# A helical minibinder against adenosylcobinamide kinase

The starting design is a 79-residue minibinder that rests its third and fourth helices against a largely helical surface of adenosylcobinamide kinase from a Clostridiaceae bacterium.

Target sequence: MIEKKIDVLGGLYQGKHDYISKNYLDQANSLAVDLAMLQELQKQYLEGTVEAGKAGLLKLLAAMPDHRVLFFDSTQWLQDKLLKYDLLQPLFWDWMLGLLSHSELRMTLIFCVDELGCGMIPTEREARLFREQHGRWLQWAAAEADDVIRLVAGLALALK

Starting binder: PSKLERMLDDPDADFDDLFHEAYREVENMEVESEEGKELKEEGLLSLRHYYRRGQGNPDAVKGKLVLAARAYVILLKRQ

Modelled complex:
Amino acid sequence: MIEKKIDVLGGLYQGKHDYISKNYLDQANSLAVDLAMLQELQKQYLEGTVEAGKAGLLKLLAAMPDHRVLFFDSTQWLQDKLLKYDLLQPLFWDWMLGLLSHSELRMTLIFCVDELGCGMIPTEREARLFREQHGRWLQWAAAEADDVIRLVAGLALALK
Amino acid sequence: PSKLERMLDDPDADFDDLFHEAYREVENMEVESEEGKELKEEGLLSLRHYYRRGQGNPDAVKGKLVLAARAYVILLKRQ
């Protein structure tokens, strides 16, 4: 059961990771979600096998104390996914949140989002695709979250 | 445009027919790379997933089935 979703956004070096670490992360209750974990969530969700302790990520979360905090520094793996599989973005959150929402495990999701986080993009077509998909993801995350916080020069501003 | 493409654009297309046509098209696509084979398997799983969720209430998931069918057919053609 997802109790809260928090979107923390801002440019590079504006203090997003420090803010998240200071306000939400506890090593005993927090987990940084990586691409391999997301791929496993996707596979289990699509196969229709939803049991705690059988999914790698859900098994790990079940071993943690209650009120887990899942941290998604998603810009990097979104770049890889969006550049190759741009058309799957509308389904991505249906896959990821579907499994977590049906779990009895209590958790908070934190998304860390770069506002202008594009690194070097090799081609004009890839640059356009990244800008489009990144923009859709920014809007989706802000709409989905309960709280949206923007970091500017280390200062936090609540947007909703 | 192909039969599937016309069905994907038709809001009145039958849910079962749409699934079966989409599944057949993805299943018959030939891909040689390992990445393409993984994408094909994911596509078949995604189509089956939305088909199962749509049993008893197709309107709840038909839009997602359409999105999945469009996405995987186009992405597999790029392989």
């Amino acid at each position: 059961m997802i109790e809260k979703k928090i979107d923390v956004l801002g440019g590079l070096y504006q203090g997003k990771h420090d803010y998240i670490s200071k306000n939400y992360l506890d090593q005993a209750n927090s987990l940084a979600v990586d691409l391999a974990m997301l791929q496993e969530l996707q596979k289990q969700y699509l196969e229709g096998t939803v049991e705690a302790g059988k999914a790698g990520l859900l098994k790990l979360l079940a071993a943690m104390p209650d009120h887990r905090v899942l941290f998604f520094d998603s810009t990097q793996w979104l770049q890889d996914k969006l550049l190759k599989y741009d058309l799957l973005q509308p389904l991505f959150w249906d896959w990821m949140l579907g499994l977590l929402s049906h779990s009895e495990l209590r958790m908070t999701l934190i998304f860390c989002v770069d506002e202008l986080g594009c690194g070097m993009i090799p081609t004009e077509r890839e640059a356009r695709l990244f800008r489009e998909q990144h923009g859709r993801w920014l809007q989706w995350a802000a709409a989905e979250a309960d709280d949206v916080i923007r970091l500017v020069a280390g200062l936090a501003l609540a947007l909703k | 445009p192909s039969k599937l493409e016309r069905m994907l654009d038709d809001p009145d297309a039958d849910f079962d027919d749409l699934f079966h046509e989409a599944y057949r098209e993805v299943e018959n696509m030939e891909v040689e790379s390992e990445e393409g084979k993984e994408l094909k398997e994911e596509g078949l799983l995604s189509l089956r997933h939305y088909y199962r969720r749509g049993q008893g209430n197709p309107d709840a998931v038909k839009g997602k089935l359409v999105l999945a069918a469009r996405a995987y057919v186009i992405l597999l053609k790029r392989q």

On binder helix 3, E35 forms a salt bridge with target K84, E42 hydrogen-bonds to target Q42, and H49 lies against target Y45 and L46. Further along, Y50 hydrogen-bonds to target D94 and W95, and R53 pairs with the same aspartate. Binder helix 4 lays L67, A71, Y72, I74 and L75 over the target leucines L87, L88 and L91, flanked by salt bridges from K64 to target D94 and from R78 to target D86.

All structures and changes in binding described here come from computation, and none has been measured. Each design is made from the running best and compared with it, and its mutations carry forward only if predicted binding is stronger.

## Charged and polar contacts on helices 3 and 4

The first design, E42K, makes predicted binding much weaker. Glutamate had hydrogen-bonded to target Q42, and with lysine the binder cannot be placed reliably. Lysine cannot accept a hydrogen bond, and its charge may be unwelcome near the target's own lysines.

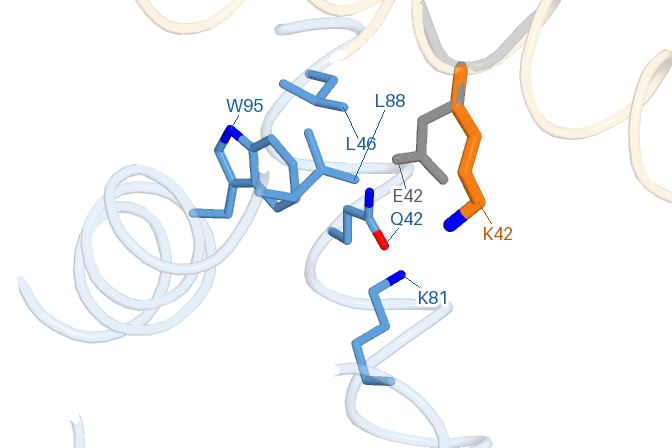
E42K is overlaid on the earlier pose, with the old side chain gray, the new one orange, and target residues including Q42, L46 and K81 blue. These views use one predicted model apiece and draw its polar contacts as dashes; the text goes by what most predictions agree on, which may be fewer bonds.

With K64L, predicted binding is stronger, and this becomes the running best. Lysine touched target L91 and formed a salt bridge with target D94, whereas leucine simply rests against that aspartate. The binder shifts: E42 replaces E35 as the partner of target K84, and L67 reaches target P90. The lysine's charge may be dispensable because binder R53 already pairs with target D94.

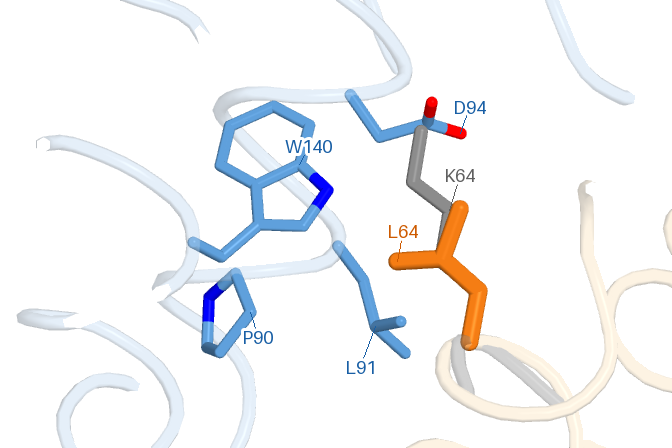
K64L is shown in the new pose beside target P90, L91, D94 and W140.

H49N gives far weaker predicted binding. The histidine lay against target Y45 and L46, and the asparagine variant has no dependable binding mode. In this version of the binder, the ring may supply packing that a smaller amide cannot replace.

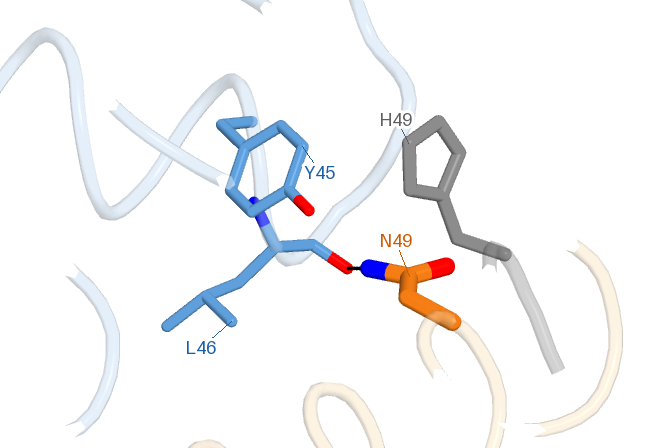
H49N is shown with target Y45 and L46.

Next comes E42S/Y50N, for which predicted binding is much weaker and the pose uncertain. Serine is probably too short to inherit the glutamate's bonds to target Q42 and K84, and asparagine is unlikely to span target L91, D94 and W95 as tyrosine did. Either loss could be responsible.

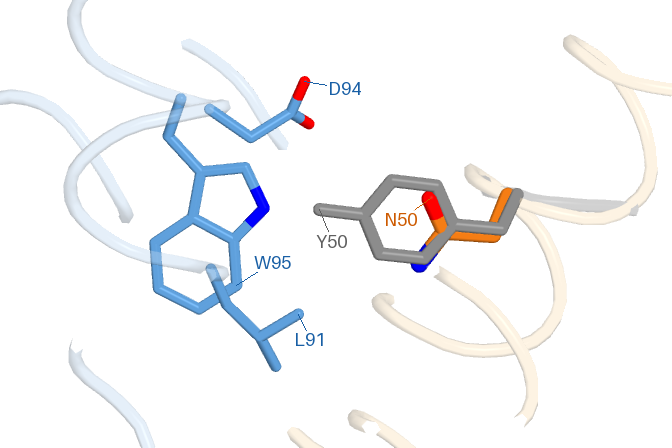
Y50N is overlaid on the earlier pose near target L91, D94 and W95.

D9E, on helix 1, leaves predicted binding weaker. Neither side chain holds a steady contact with the target, yet the binder moves. E42 loses its bonds to target Q42 and K84, while E35 picks up target K84 and Y85. The contacts do not explain why one extra methylene causes this shift.

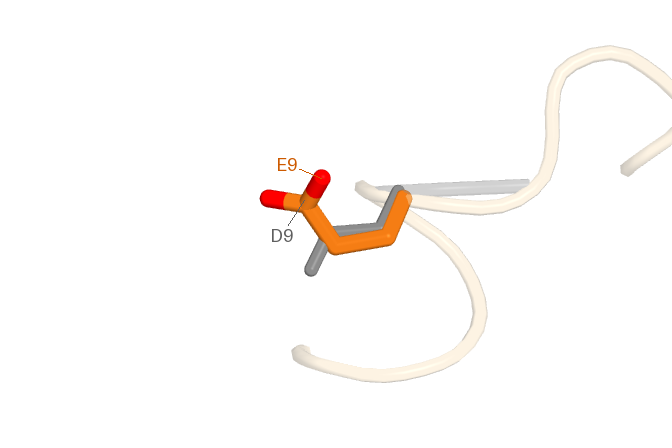
D9E is shown in the new pose, with no target residue close enough to draw.

## Packing around the target's leucines and aromatic rings

For Y50Q/L64V, predicted binding is much weaker, and no clear pose emerges. Glutamine can hydrogen-bond but lacks the ring that lay on target L91, and valine may fall short of target D94, which leucine touched. The two effects cannot be separated.

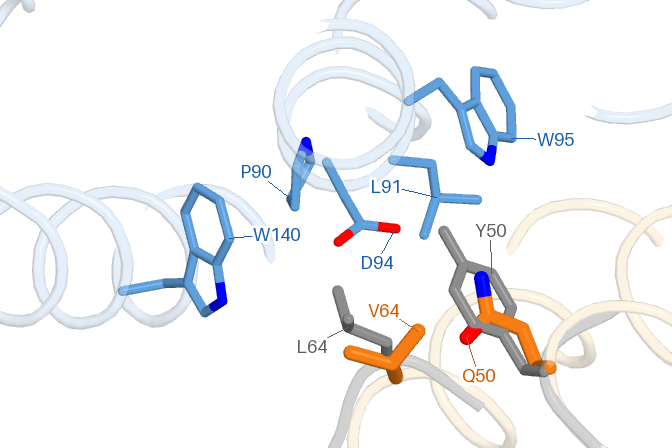
Y50Q and L64V are overlaid on the earlier pose among target P90, L91, D94, W95 and W140.

Y72P makes predicted binding far weaker, leaving the binder's placement unresolved. Tyrosine had covered target L88. Proline removes that ring and lacks the backbone NH needed within a helix, so it probably distorts helix 4 as well.

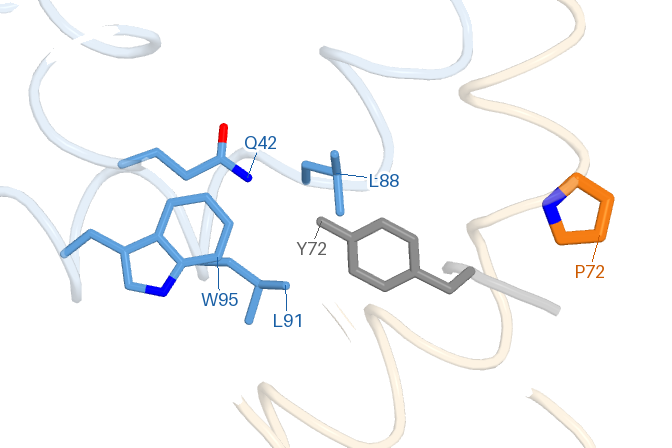
Y72P is overlaid on the earlier pose near target L88, L91 and W95.

L45I/S46V/A60K brings stronger predicted binding, and all three mutations join the running best. Binder L45 only grazed target L46, and S46 only grazed target L46 and W95. Isoleucine and valine now make real packing contacts with those partners, while position 60 has no steady contact before or after. A closer nonpolar fit is the likely gain, though no single mutation can take the credit.

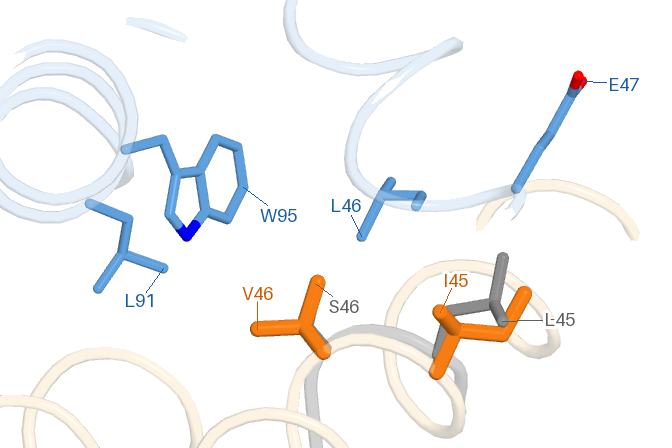
L45I and S46V are shown with target L46, E47, L91 and W95.

After A71R, predicted binding is much weaker. Alanine sat directly against target L87, and the arginine variant finds no convincing fit. A long, charged side chain probably has too little room in this nonpolar patch.

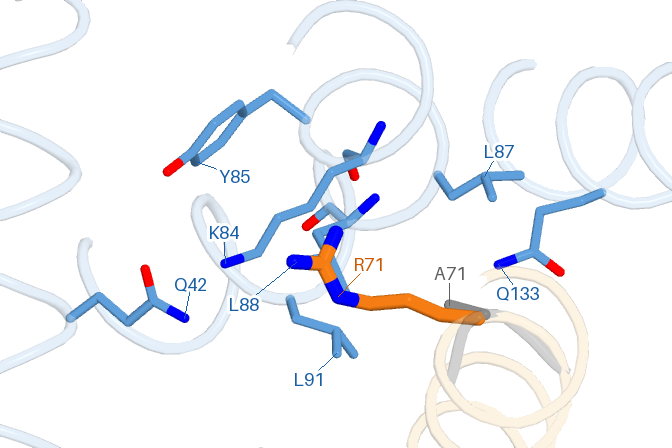
A71R is overlaid on the earlier pose near target L87, L88 and L91.

D9E/H49N makes predicted binding stronger and becomes the running best, although each mutation was unfavorable alone. N49 touches target Y45 as histidine did, E9 stays near the like charge of target E132, and binder L39 loses contact with target K84. These contacts do not account for the gain. Possibly the packing now supplied by I45 and V46 makes the histidine ring less necessary. A mutation's effect can depend on the sequence around it.

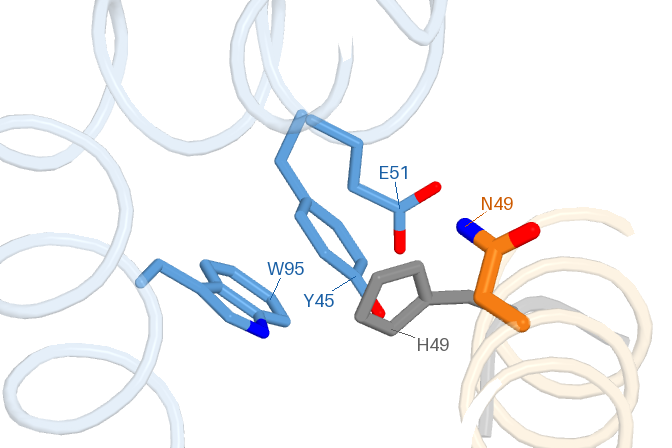
H49N is shown with target Y45, E51 and W95.

## Salt bridges around the nonpolar patch

With K77E/R78E, predicted binding is far weaker, and the complex has no reliable arrangement. In the running best, R78 lies against target L83 and pairs with target E126, while K77 sits near the like charge of target R125. Reversing K77 looks helpful on paper, but any benefit is probably outweighed by turning the neighboring salt bridge into a meeting of acids.

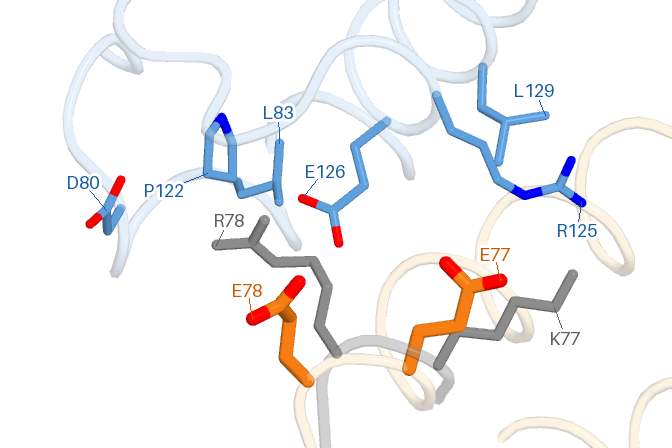
K77E and R78E are overlaid on the earlier pose near target L83, R125 and E126.

R53I also gives much weaker predicted binding, with no trustworthy pose. Isoleucine cannot replace the arginine's salt bridge to target D94. With leucine at binder position 64, that aspartate likely has no positive partner left.

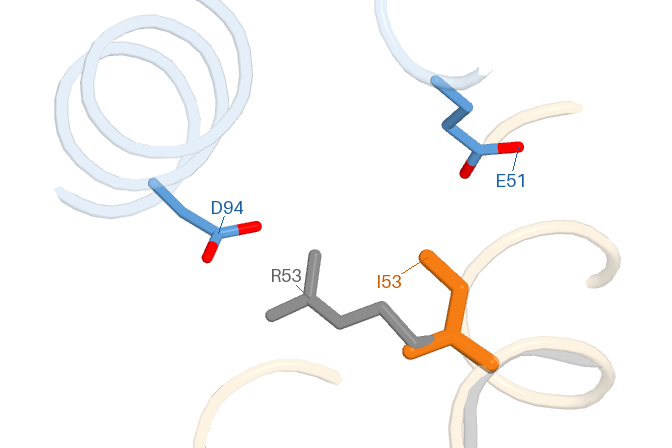
R53I is overlaid on the earlier pose beside target E51 and D94.

Predicted binding for F19Y/R78E is much weaker. Position 19 makes no steady target contact with either ring. E78 only brushes target L83 and E126, which arginine had engaged, and binder V46 and Y50 both lose their hold on target W95. The charge reversal is the likelier cause, though F19Y could affect the binder's fold.

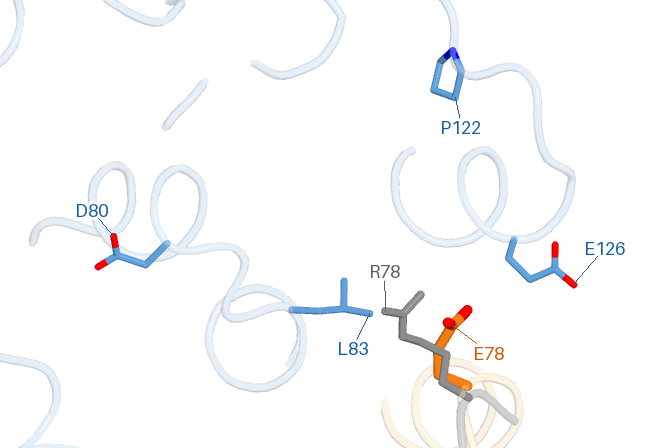
R78E is shown with target D80, L83, P122 and E126.

E9L/E42K/R53Y leaves predicted binding far weaker and the docking uncertain. Leucine removes an acid near target E132, but the other mutations remove the charges that paired with target K84 and D94. Those losses probably dominate, in line with the single mutations at binder positions 42 and 53.

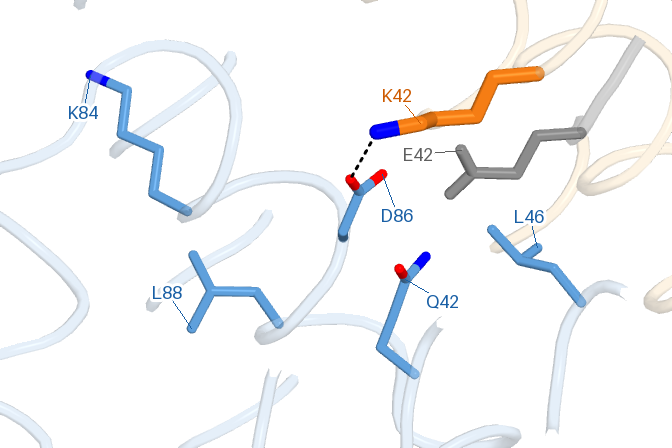
E42K is shown with target Q42, L46, K84 and D86.

L64K/I74K/R78A yields much weaker predicted binding, without a well-defined complex. Lysines replace L64, which touched target D94 and W140, and I74, which touched target L87 and L129. Alanine gives up the salt bridge to target E126. Burying new charge and losing an ion pair could both contribute.

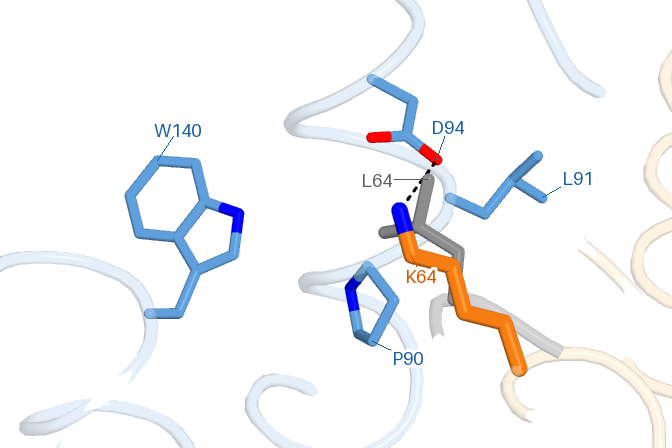
L64K is shown with target P90, L91, D94 and W140.

In E42S/R53Q, predicted binding is again much weaker, and the binder has no settled position. Both replacements are polar but neutral, so neither can keep its salt bridge, to target K84 or D94 respectively. Polarity alone seems insufficient at one or both sites.

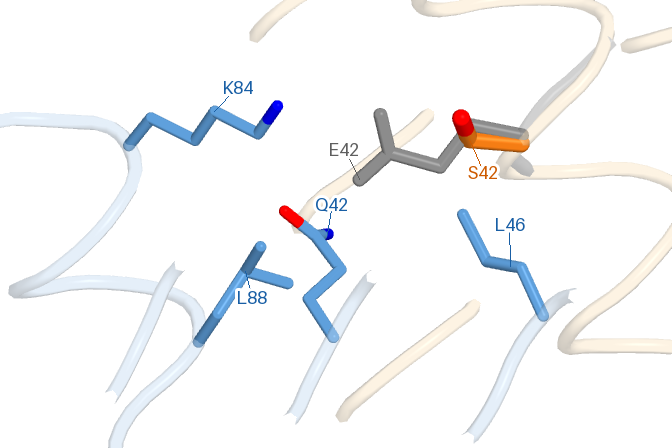
E42S is overlaid on the earlier pose near target Q42, L46 and K84.

## The surface around target D94 and W95

E5M/V46A/R78M makes predicted binding far weaker, with the pose in doubt. The methionines remove salt bridges from binder E5 to target R125 and from R78 to target E126. Alanine also offers target W95 less surface than valine did. Any of these losses may matter.

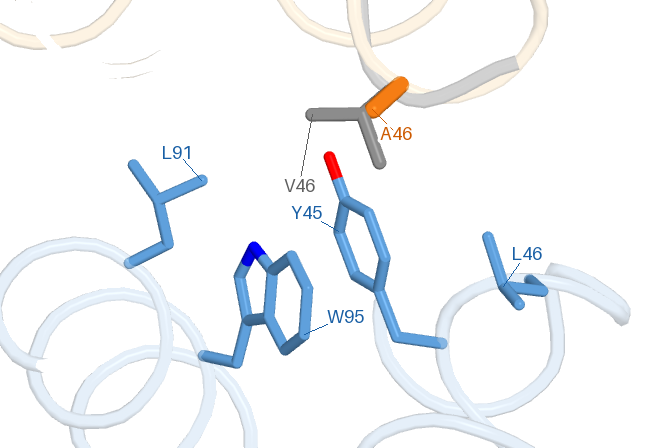
V46A is overlaid on the earlier pose near target Y45, L46, L91 and W95.

With Y50F, predicted binding is much weaker. Phenylalanine still rests on target L91, but the hydrogen bonds to target D94 and W95 disappear, as does the contact between binder V46 and that tryptophan. New contacts from L39 to target K84 and from R70 to target Q133 do not compensate. Since only the hydroxyl is removed, its hydrogen bonds appear central to this interface.

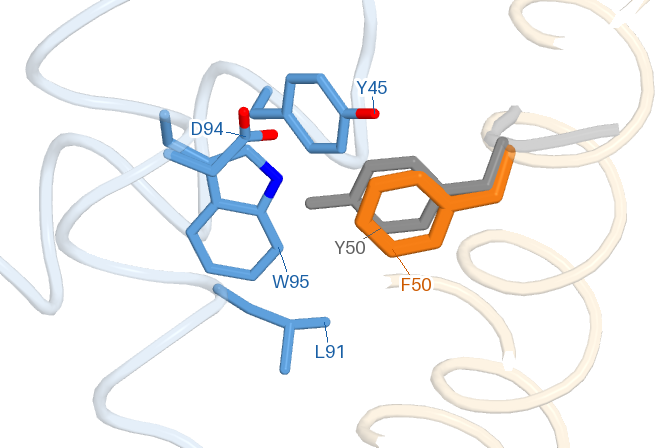
Y50F is shown with target Y45, L91, D94 and W95.

N49E/R53K results in far weaker predicted binding and no credible placement. Asparagine had touched target Y45, and glutamate may be repelled there by nearby target E51. Lysine keeps the arginine's charge but may lack the reach and geometry to pair with target D94. This design does not distinguish the two explanations.

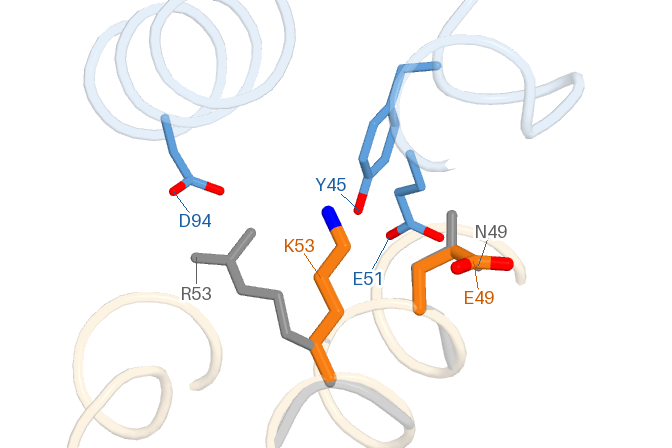
N49E and R53K are overlaid on the earlier pose near target Y45, E51 and D94.

## The interface as a whole

The best design overall carries D9E/L45I/S46V/H49N/A60K/K64L. Its predicted binding is much stronger than that of the starting design, and its interface is modelled with confidence.

Final binder: PSKLERMLEDPDADFDDLFHEAYREVENMEVESEEGKELKEEGLIVLRNYYRRGQGNPDKVKGLLVLAARAYVILLKRQ

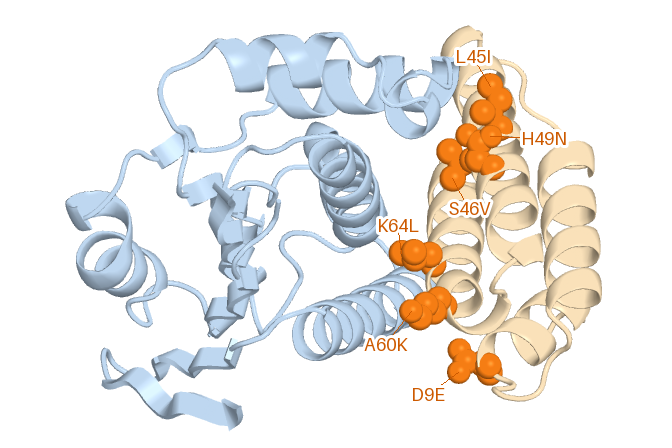
The final complex shows the target in pale blue and the binder in pale orange, with side chains that differ from the start as orange spheres.

The predictions favor a close nonpolar fit surrounded by matched polar groups. The clearest preferences are on binder helix 3: glutamate at 42 for target Q42 and K84, tyrosine with its hydroxyl at 50 for target D94 and W95, and arginine at 53 for target D94. Arginine at binder position 78, facing target E126, also appears important, although it is only ever changed alongside other residues.

For packing, the predictions favor leucine over lysine at binder position 64, a small side chain at 71 against target L87, and an intact helix 4 presenting Y72, I74 and L75 to the target's leucines. Branched nonpolar residues at binder positions 45 and 46 suit target L46 and W95, with the caveat that they arrive together with A60K. Preferences at binder positions 9 and 49 depend on context. The changes to avoid are reversing or removing the charges at 42, 53 and 78, dropping the hydroxyl at 50, crowding the leucine patch with a long charged side chain, and placing proline within helix 4.